An isoleucine on a β-strand of the FeS cluster biogenesis domain-containing protein offered a binder two kinds of contact at once: a greasy side chain to lean against and a backbone free to hydrogen-bond. Around it lay further hydrophobic side chains and loops rich in acidic residues. This was the target site for a series of variants of a 124-residue nanobody.

Target sequence: MTAQVFAPTIAVTMTPSAIKHVRKQLDKKPEALGIRLAIKKSGCSGFKYETQWVEESGSDDRIFHIDGVDLFVKDEHMSLVNGIEIDFVTEGVNSTFEFRNPNATAECGCGESFTVV

Starting nanobody: EVQVVESGGGLVQPGGSLRLSCAASGFTSNVIILFVAWYRQAPGNQHERVAIIKSSGSTYYRDSVKGRFTISRDNAKNTGYLQMNSLKSEDTAVYYCATSLYDLSGNYYSRYYWGQGTQVTVSS

Computed backbone of the complex, before any changes:
Amino acid sequence: MTAQVFAPTIAVTMTPSAIKHVRKQLDKKPEALGIRLAIKKSGCSGFKYETQWVEESGSDDRIFHIDGVDLFVKDEHMSLVNGIEIDFVTEGVNSTFEFRNPNATAECGCGESFTVV
Amino acid sequence: EVQVVESGGGLVQPGGSLRLSCAASGFTSNVIILFVAWYRQAPGNQHERVAIIKSSGSTYYRDSVKGRFTISRDNAKNTGYLQMNSLKSEDTAVYYCATSLYDLSGNYYSRYYWGQGTQVTVSS
């Protein structure tokens, strides 16, 4: 039997690098509660991930507490992002969020778009 | 099922003090209060946030209450607090607590809860 790490039915995670980056940014933002993982429609191939600072939560937010970071996801987006890992990576002089979604089946040439099967 | 209830409002003279409480209840397991925000709304106005204590423990205050109001939380009691000193007539409003409750026993996420509000009236 292969050993498996099972995520709960609804799960989002962040790497230590992403946590560190977000915590540093939140220290600079007095009005922010945390960070939102949002979905926007993309002109490329379906959907694009986006991060937003959250100043006020709505009743339709799910809030994941991850090592001192509150990560917000709208209920309507959970099926699209369930199981995602959020990373913050540095390549050369550029640093950016990277989204690893095990349920994504395609990625647009822009590198941030996906579709869900 | 899970709810947040404010208490401690009332009528007070200018210069007086009140301590508002924001208590969580209706949970079946151990919970902790993460962030706590206090808002107020006077009739005909939009609500405004007067104080917040973030999950990190950092606190921030609206300029009009800075130095007079102190926000805190006590996770052993699942309660947030707003100590209001040197109250002024312009502090008259319904005060609302908003908080995130995290369930230590297995929930993967929390929700944002608003209380029903508690009236604070500063009358001269």

All structures and binding outcomes here were predicted by computer, and none was measured at the bench. Numbering runs sequentially along each chain and follows no antibody scheme. Each step changed the best design so far, called the reference, beginning with the starting nanobody.

## Step 1: Arg111Gln

Arg111, in the binder's CDR3, formed a salt bridge with target Asp75 and hydrogen-bonded to the backbone of target Asp61, close to the target's like-charged Arg62. The Arg111Gln variant was predicted to bind far less tightly than the reference and was dropped.

It could not be placed reliably on the target. Glutamine is shorter and uncharged, so losing the salt bridge was a plausible cause.

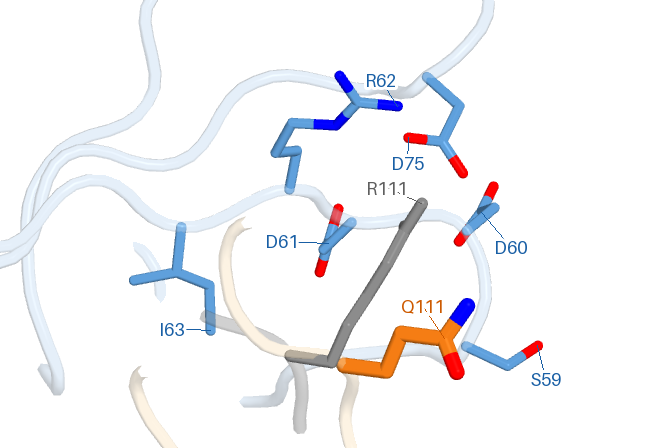
Arg111Gln beside target Asp61, Arg62 and Asp75, with the old side chain in gray, the new one in orange and target residues in blue. Only one of the repeated predictions is pictured each time, with dashes for its possible hydrogen bonds; a bond that most other predictions lack is treated as absent in the text.

## Step 2: Tyr112Leu

Next door in CDR3, Tyr112 rested against Ser57 in a target loop. Carrying Tyr112Leu, the nanobody was expected to bind about as well as the reference, which stayed in place.

Leucine touched target Ser57 and Gly58, while binder Arg111 moved its hydrogen bond from the backbone of target Asp61 to that of Ser59. The aromatic ring seemed dispensable.

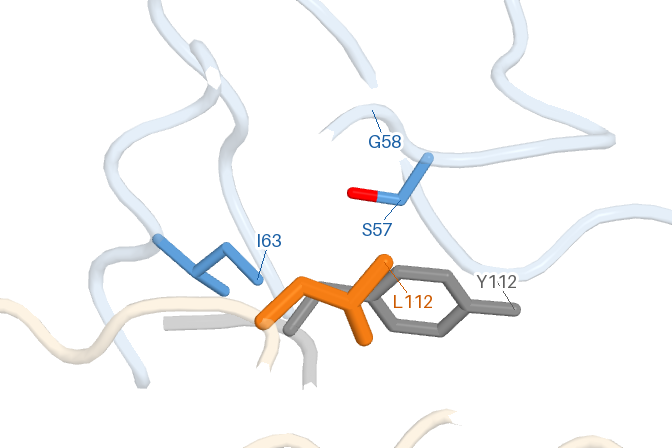
Tyr112Leu with target Ser57, Gly58 and Ile63.

## Step 3: Ser55Tyr + Ser110Trp

Ser55 in CDR2 hydrogen-bonded to target Asp70, and Ser110 in CDR3 bonded through both backbone and side chain to the backbone of Ile63, the target's strand isoleucine. With both serines replaced, predicted binding was judged far worse, and the pair was discarded.

No dependable complex emerged. Either bulky ring might have crowded a space that suited serine, but their effects could not be separated.

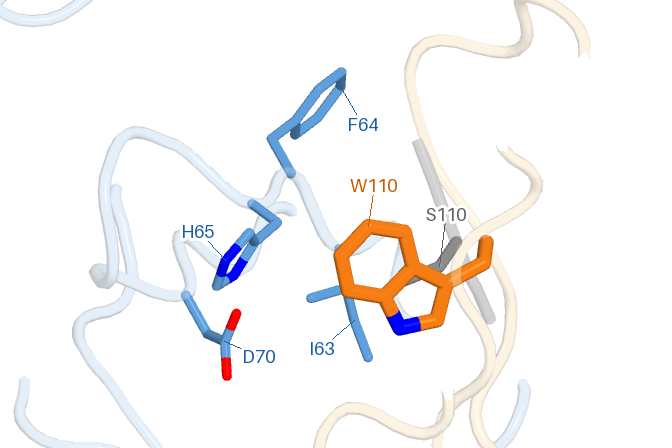
Ser110Trp with target Ile63, Phe64, His65 and Asp70.

## Step 4: Ile32Tyr + Arg111His

Ile32 in CDR1 had no lasting contact with the target, whereas binder Arg111 held the salt bridge to target Asp75. The modelled complex was much weaker than the reference, and neither change was kept.

Its geometry was uncertain. Histidine, like glutamine, lacks arginine's reach and dependable charge, though the new tyrosine may also have contributed.

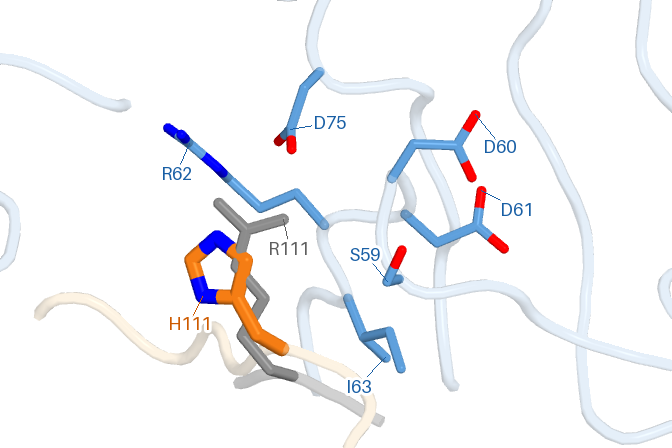
Arg111His with target Asp61, Arg62 and Asp75.

## Step 5: Tyr102Leu

Tyr102 in CDR3 leaned on target His65. With leucine there, the nanobody was predicted to bind much as before, so the reference stood.

Leu102 made no steady contact with the target. The tyrosine's contact apparently added little, perhaps because binder Leu34 also covered that histidine.

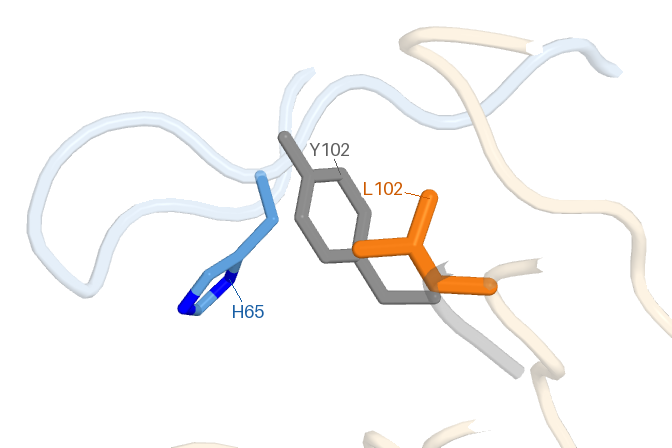
Tyr102Leu with target His65.

## Step 6: Ser100Ala + Tyr102Leu

The same replacement of Tyr102, beside target His65, now came with a change at CDR3's Ser100, which only grazed target Ile63. Computed binding was judged better, and the double variant became the reference.

Ala100 still just brushed the isoleucine, Leu102 had no steady partner, and binder Arg49 gained packing against target Glu31. Since Tyr102Leu alone had been neutral, Ser100Ala probably supplied the gain, at least in this pairing. Removing a hydroxyl may have suited the hydrophobic surroundings.

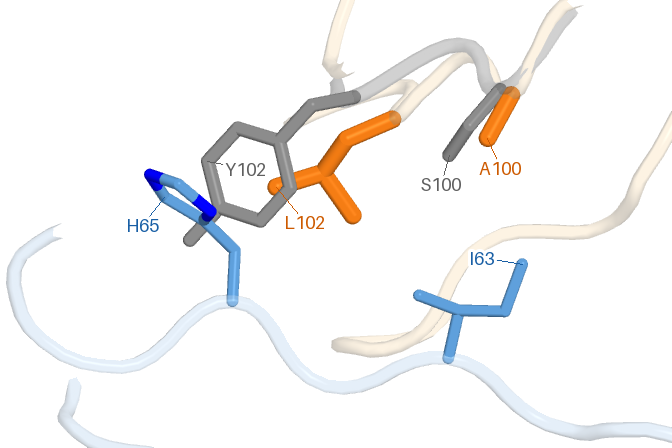
Ser100Ala + Tyr102Leu with target Ile63 and His65.

## Step 7: Asn30Ser + Lys54Ile

Asn30 in CDR1 had no regular target partner, while Lys54 in CDR2 hydrogen-bonded to the backbones of target Leu26, Lys29 and Ala32. The variant was predicted to bind far less tightly and was set aside.

No trustworthy binding position was found. Lysine's ammonium group suits the carbonyl oxygens exposed where a helix gives way to a loop, and isoleucine's side chain cannot bond to them. That was a likely cost, although the pair did not isolate it.

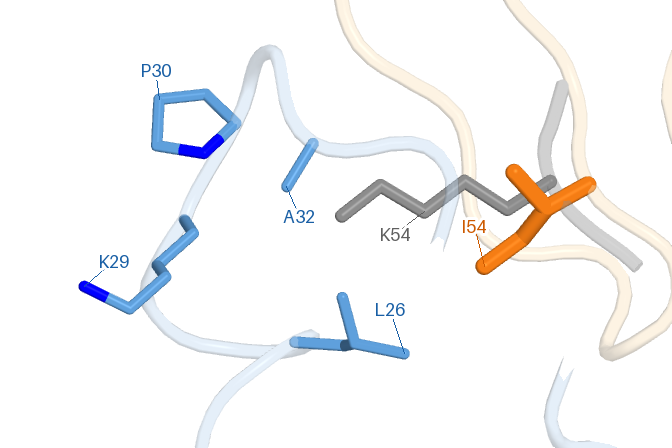
Lys54Ile, laid onto the earlier design's pose, with target Leu26, Lys29, Pro30 and Ala32.

## Step 8: Tyr109Gln

Tyr109 in CDR3 lay against target Arg62 and Phe64. Carrying Tyr109Gln, the nanobody was expected to be a far weaker binder, and tyrosine stayed.

Glutamine touched both residues and even hydrogen-bonded to the arginine, while binder Arg49 lost a salt bridge to target Glu31. The new bond apparently could not replace a broad ring lying against flat side chains.

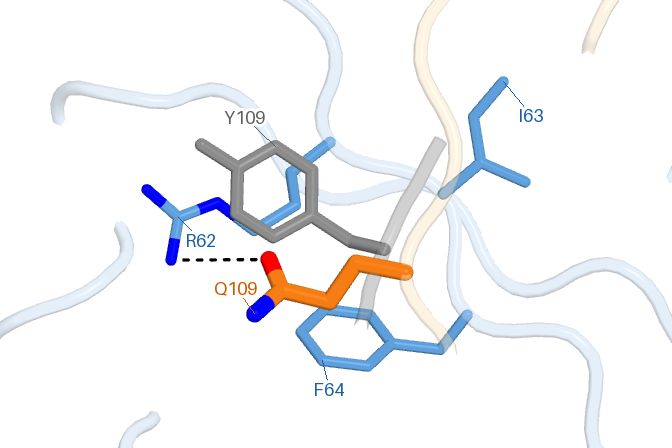
Tyr109Gln with target Arg62, Ile63 and Phe64.

## Step 9: Phe35Tyr + Arg111Lys

Phe35 in CDR1 sat on the target's hydrophobic patch of Leu33, Ile63 and Phe72, and binder Arg111 engaged target Asp61 and Asp75. Against the reference, the pair's predicted binding was worse, so it was not kept.

Tyr35 retained only target Leu33, and Lys111 had no stable contact. Positive charge alone did not preserve arginine's interactions here, but either change could have caused the decline.

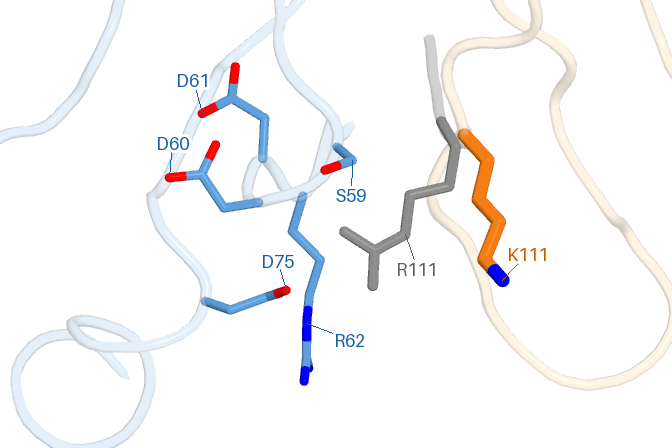
Arg111Lys with target Asp61, Arg62 and Asp75.

## Step 10: Leu104Asp + Tyr109Trp

Within CDR3, Leu104 made no persistent target contact, and Tyr109 covered target Arg62 and Phe64. This complex was modelled as less tight than the reference, and both changes were dropped.

Tryptophan kept the tyrosine's partners, Asp104 found none, and the salt bridge from binder Arg49 to target Glu31 disappeared. The larger ring, the new charge or both might have been responsible.

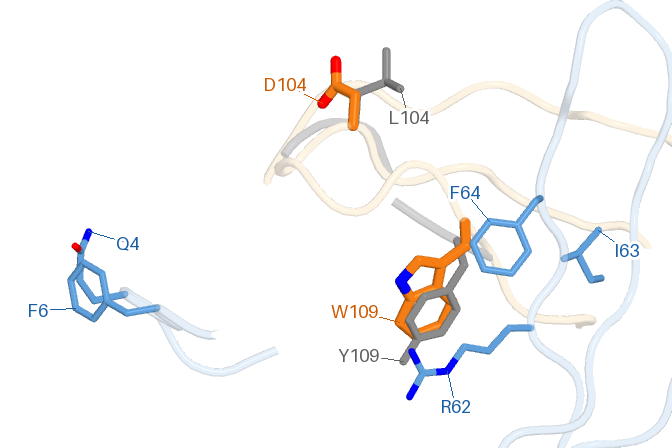
Leu104Asp + Tyr109Trp with target Gln4, Phe6, Arg62 and Phe64.

## Step 11: Leu104Ser

Binder Leu104, without a steady target partner, was now changed alone. With serine there, the nanobody was predicted to be a weaker binder, and leucine remained.

Serine made no lasting contact either, and binder Arg49 again lost its bridge to target Glu31. Contacts at position 104 did not explain the result, though leucine may have helped shape CDR3.

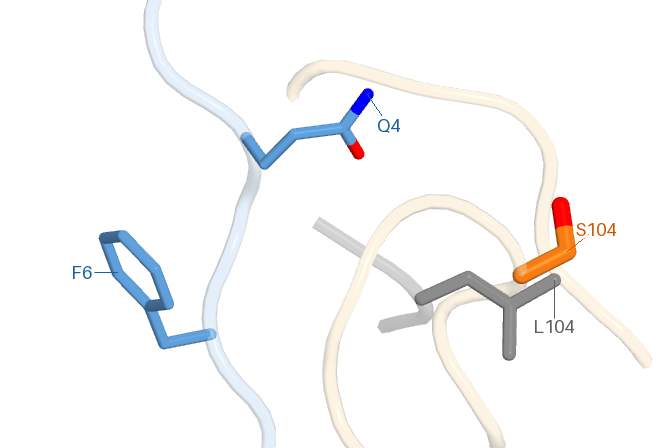
Leu104Ser with target Gln4 and Phe6.

## Step 12: Ser110Met

In the reference, binder Ser110 paired backbone to backbone with target Ile63. The computed binding of Ser110Met was judged far worse, and the variant was discarded.

It had no reliable placement. Backbone pairing brings chains close together, so there was probably little room for a large side chain, a reading that also fitted the earlier variant containing tryptophan here.

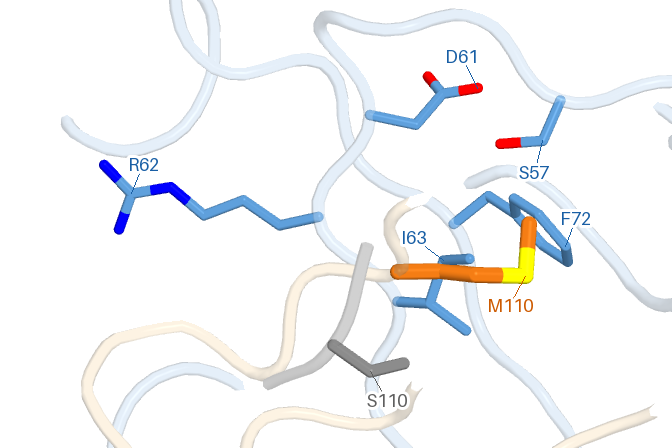
Ser110Met, laid onto the earlier design's pose, with target Arg62, Ile63 and Phe72.

## Step 13: Phe35Tyr

This step added only a hydroxyl to binder Phe35, the ring resting on target Leu33, Ile63 and Phe72. The variant was predicted to bind far less tightly, leaving the reference unchanged.

Tyrosine kept target Leu33 and Phe72 but lost Ile63, suggesting that a polar tip sat poorly on the greasy patch. The contacts did not explain why the decline had been smaller alongside Arg111Lys.

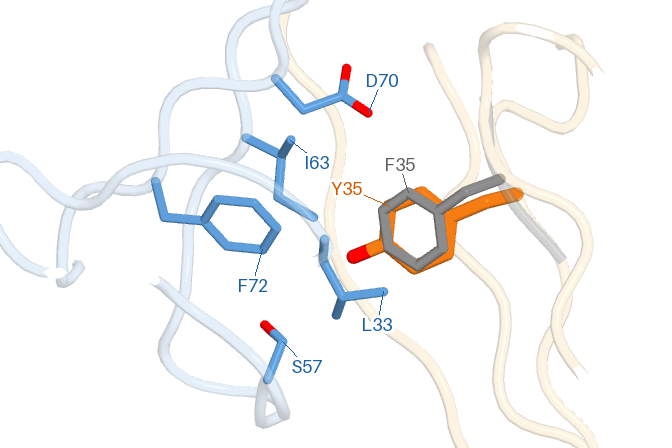
Phe35Tyr with target Leu33, Ile63 and Phe72.

## Step 14: Lys54Thr

Binder Lys54, which reached the backbones of target Leu26, Lys29 and Ala32, was replaced on its own. Carrying threonine, the nanobody was expected to bind much more weakly, so lysine stayed.

The complex could not be modelled with confidence. Threonine can hydrogen-bond, but like isoleucine it is short and neutral, which suggested that this site needed lysine's length and charge.

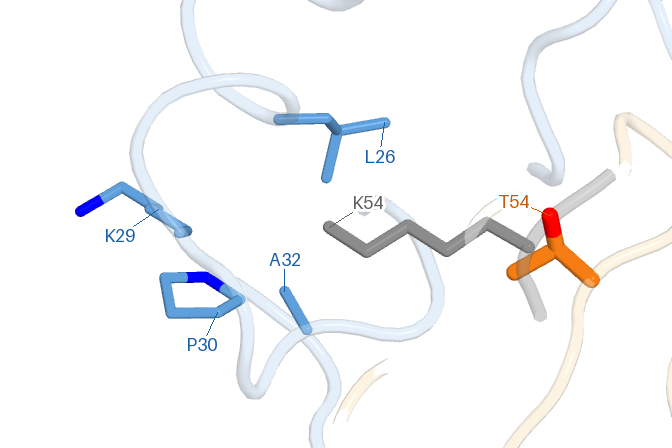
Lys54Thr with target Leu26, Lys29, Pro30 and Ala32.

## Step 15: Ser56Arg

Ser56 in CDR2 had no consistent contact with the target. The predicted binding of Ser56Arg was judged better, and this variant became the reference.

Arginine formed a salt bridge with Asp27 on the target's helix and lay against target Arg23 and Gly68. These contacts presumably outweighed repulsion between the arginines. Target Glu31 also switched partners, losing its packing and salt bridge with binder Arg49 and gaining packing and a hydrogen bond with binder Tyr60. That bridge, lost in several earlier variants, therefore seemed not to be essential.

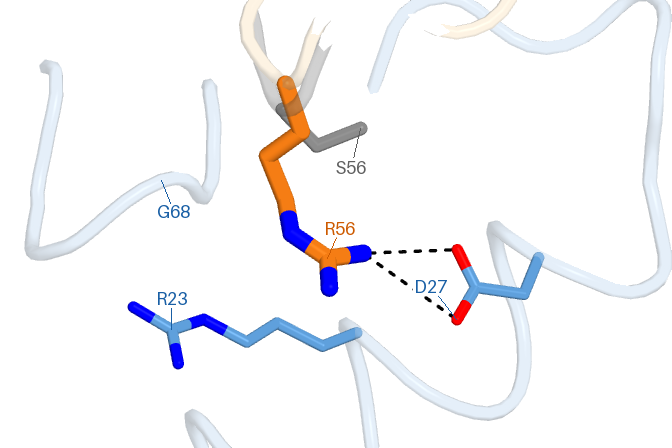
Ser56Arg with target Arg23, Asp27 and Gly68.

## Step 16: Ile52Tyr

Ile52 in CDR2 nestled against target Glu31 and Leu33. The Ile52Tyr complex was computed to be far weaker than the reference, and the change was dropped.

No convincing arrangement emerged. Tyrosine was probably too large for the space and may have disturbed the nearby binder Lys54.

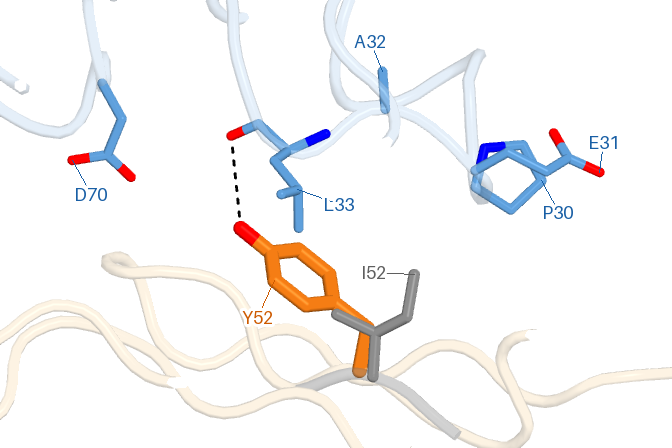
Ile52Tyr with target Glu31, Ala32 and Leu33.

## Step 17: Tyr112Ala

Binder Tyr112 still rested on target Ser57. Carrying Tyr112Ala, the nanobody was predicted to be a stronger binder, and it became the reference.

Alanine only skimmed target Ser57 and Ile63, but contacts shifted elsewhere. Binder Leu34 met target Asp70, framework Tyr39 bonded to the backbone of target Glu55, and framework His47 settled against target Glu56. Binder Arg49 lost its hydrogen bonds to the target backbone, and binder Ser55 lost its bond to target Asp70. Since the still bulky leucine had been neutral in an earlier background, a much smaller side chain may have let the nanobody seat itself better.

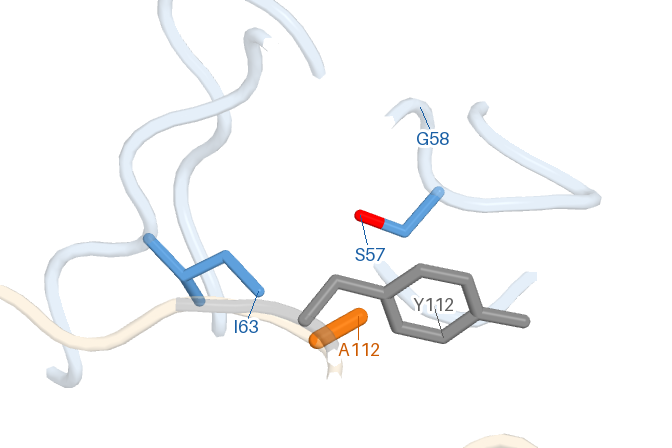
Tyr112Ala with target Ser57, Gly58 and Ile63.

## What the predictions favored

The best design carried Ser56Arg + Ser100Ala + Tyr102Leu + Tyr112Ala. Its predicted binding was far better than the starting nanobody's, and its interface was modelled with confidence.

Final sequence: EVQVVESGGGLVQPGGSLRLSCAASGFTSNVIILFVAWYRQAPGNQHERVAIIKSRGSTYYRDSVKGRFTISRDNAKNTGYLQMNSLKSEDTAVYYCATALLDLSGNYYSRAYWGQGTQVTVSS

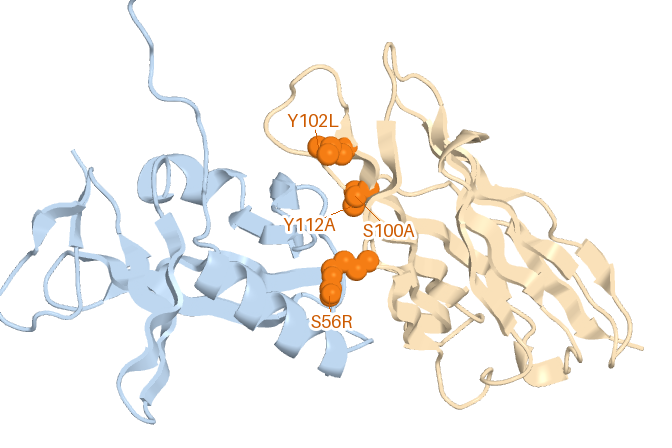
The whole final complex, with the target in pale blue, the binder in pale orange and side chains that differ from the start as orange spheres.

The predictions favored a closely fitted hydrophobic centre, with binder Phe35 on target Leu33, Ile63 and Phe72, and binder Ile52 alongside. In CDR3 they favored a small Ser110 paired with the target's strand and a tyrosine at 109 over target Arg62 and Phe64. Long, positive binder side chains held the edges: Lys54 at the backbone beyond the helix, Arg56 at target Asp27 and Arg111 at target Asp75. Framework Tyr39, His47, Arg49 and Trp114 covered the target's Glu55 and Glu56, though these binder positions were never varied.

Elsewhere in the binder, alanine was preferred at 112 and probably at 100, leucine was worth keeping at 104, and 102 accepted tyrosine or leucine. The predictions argued against a hydroxyl on the ring at 35, extra bulk at 52 or 110, loss of the ring at 109, and shorter, neutral side chains at 54 or 111.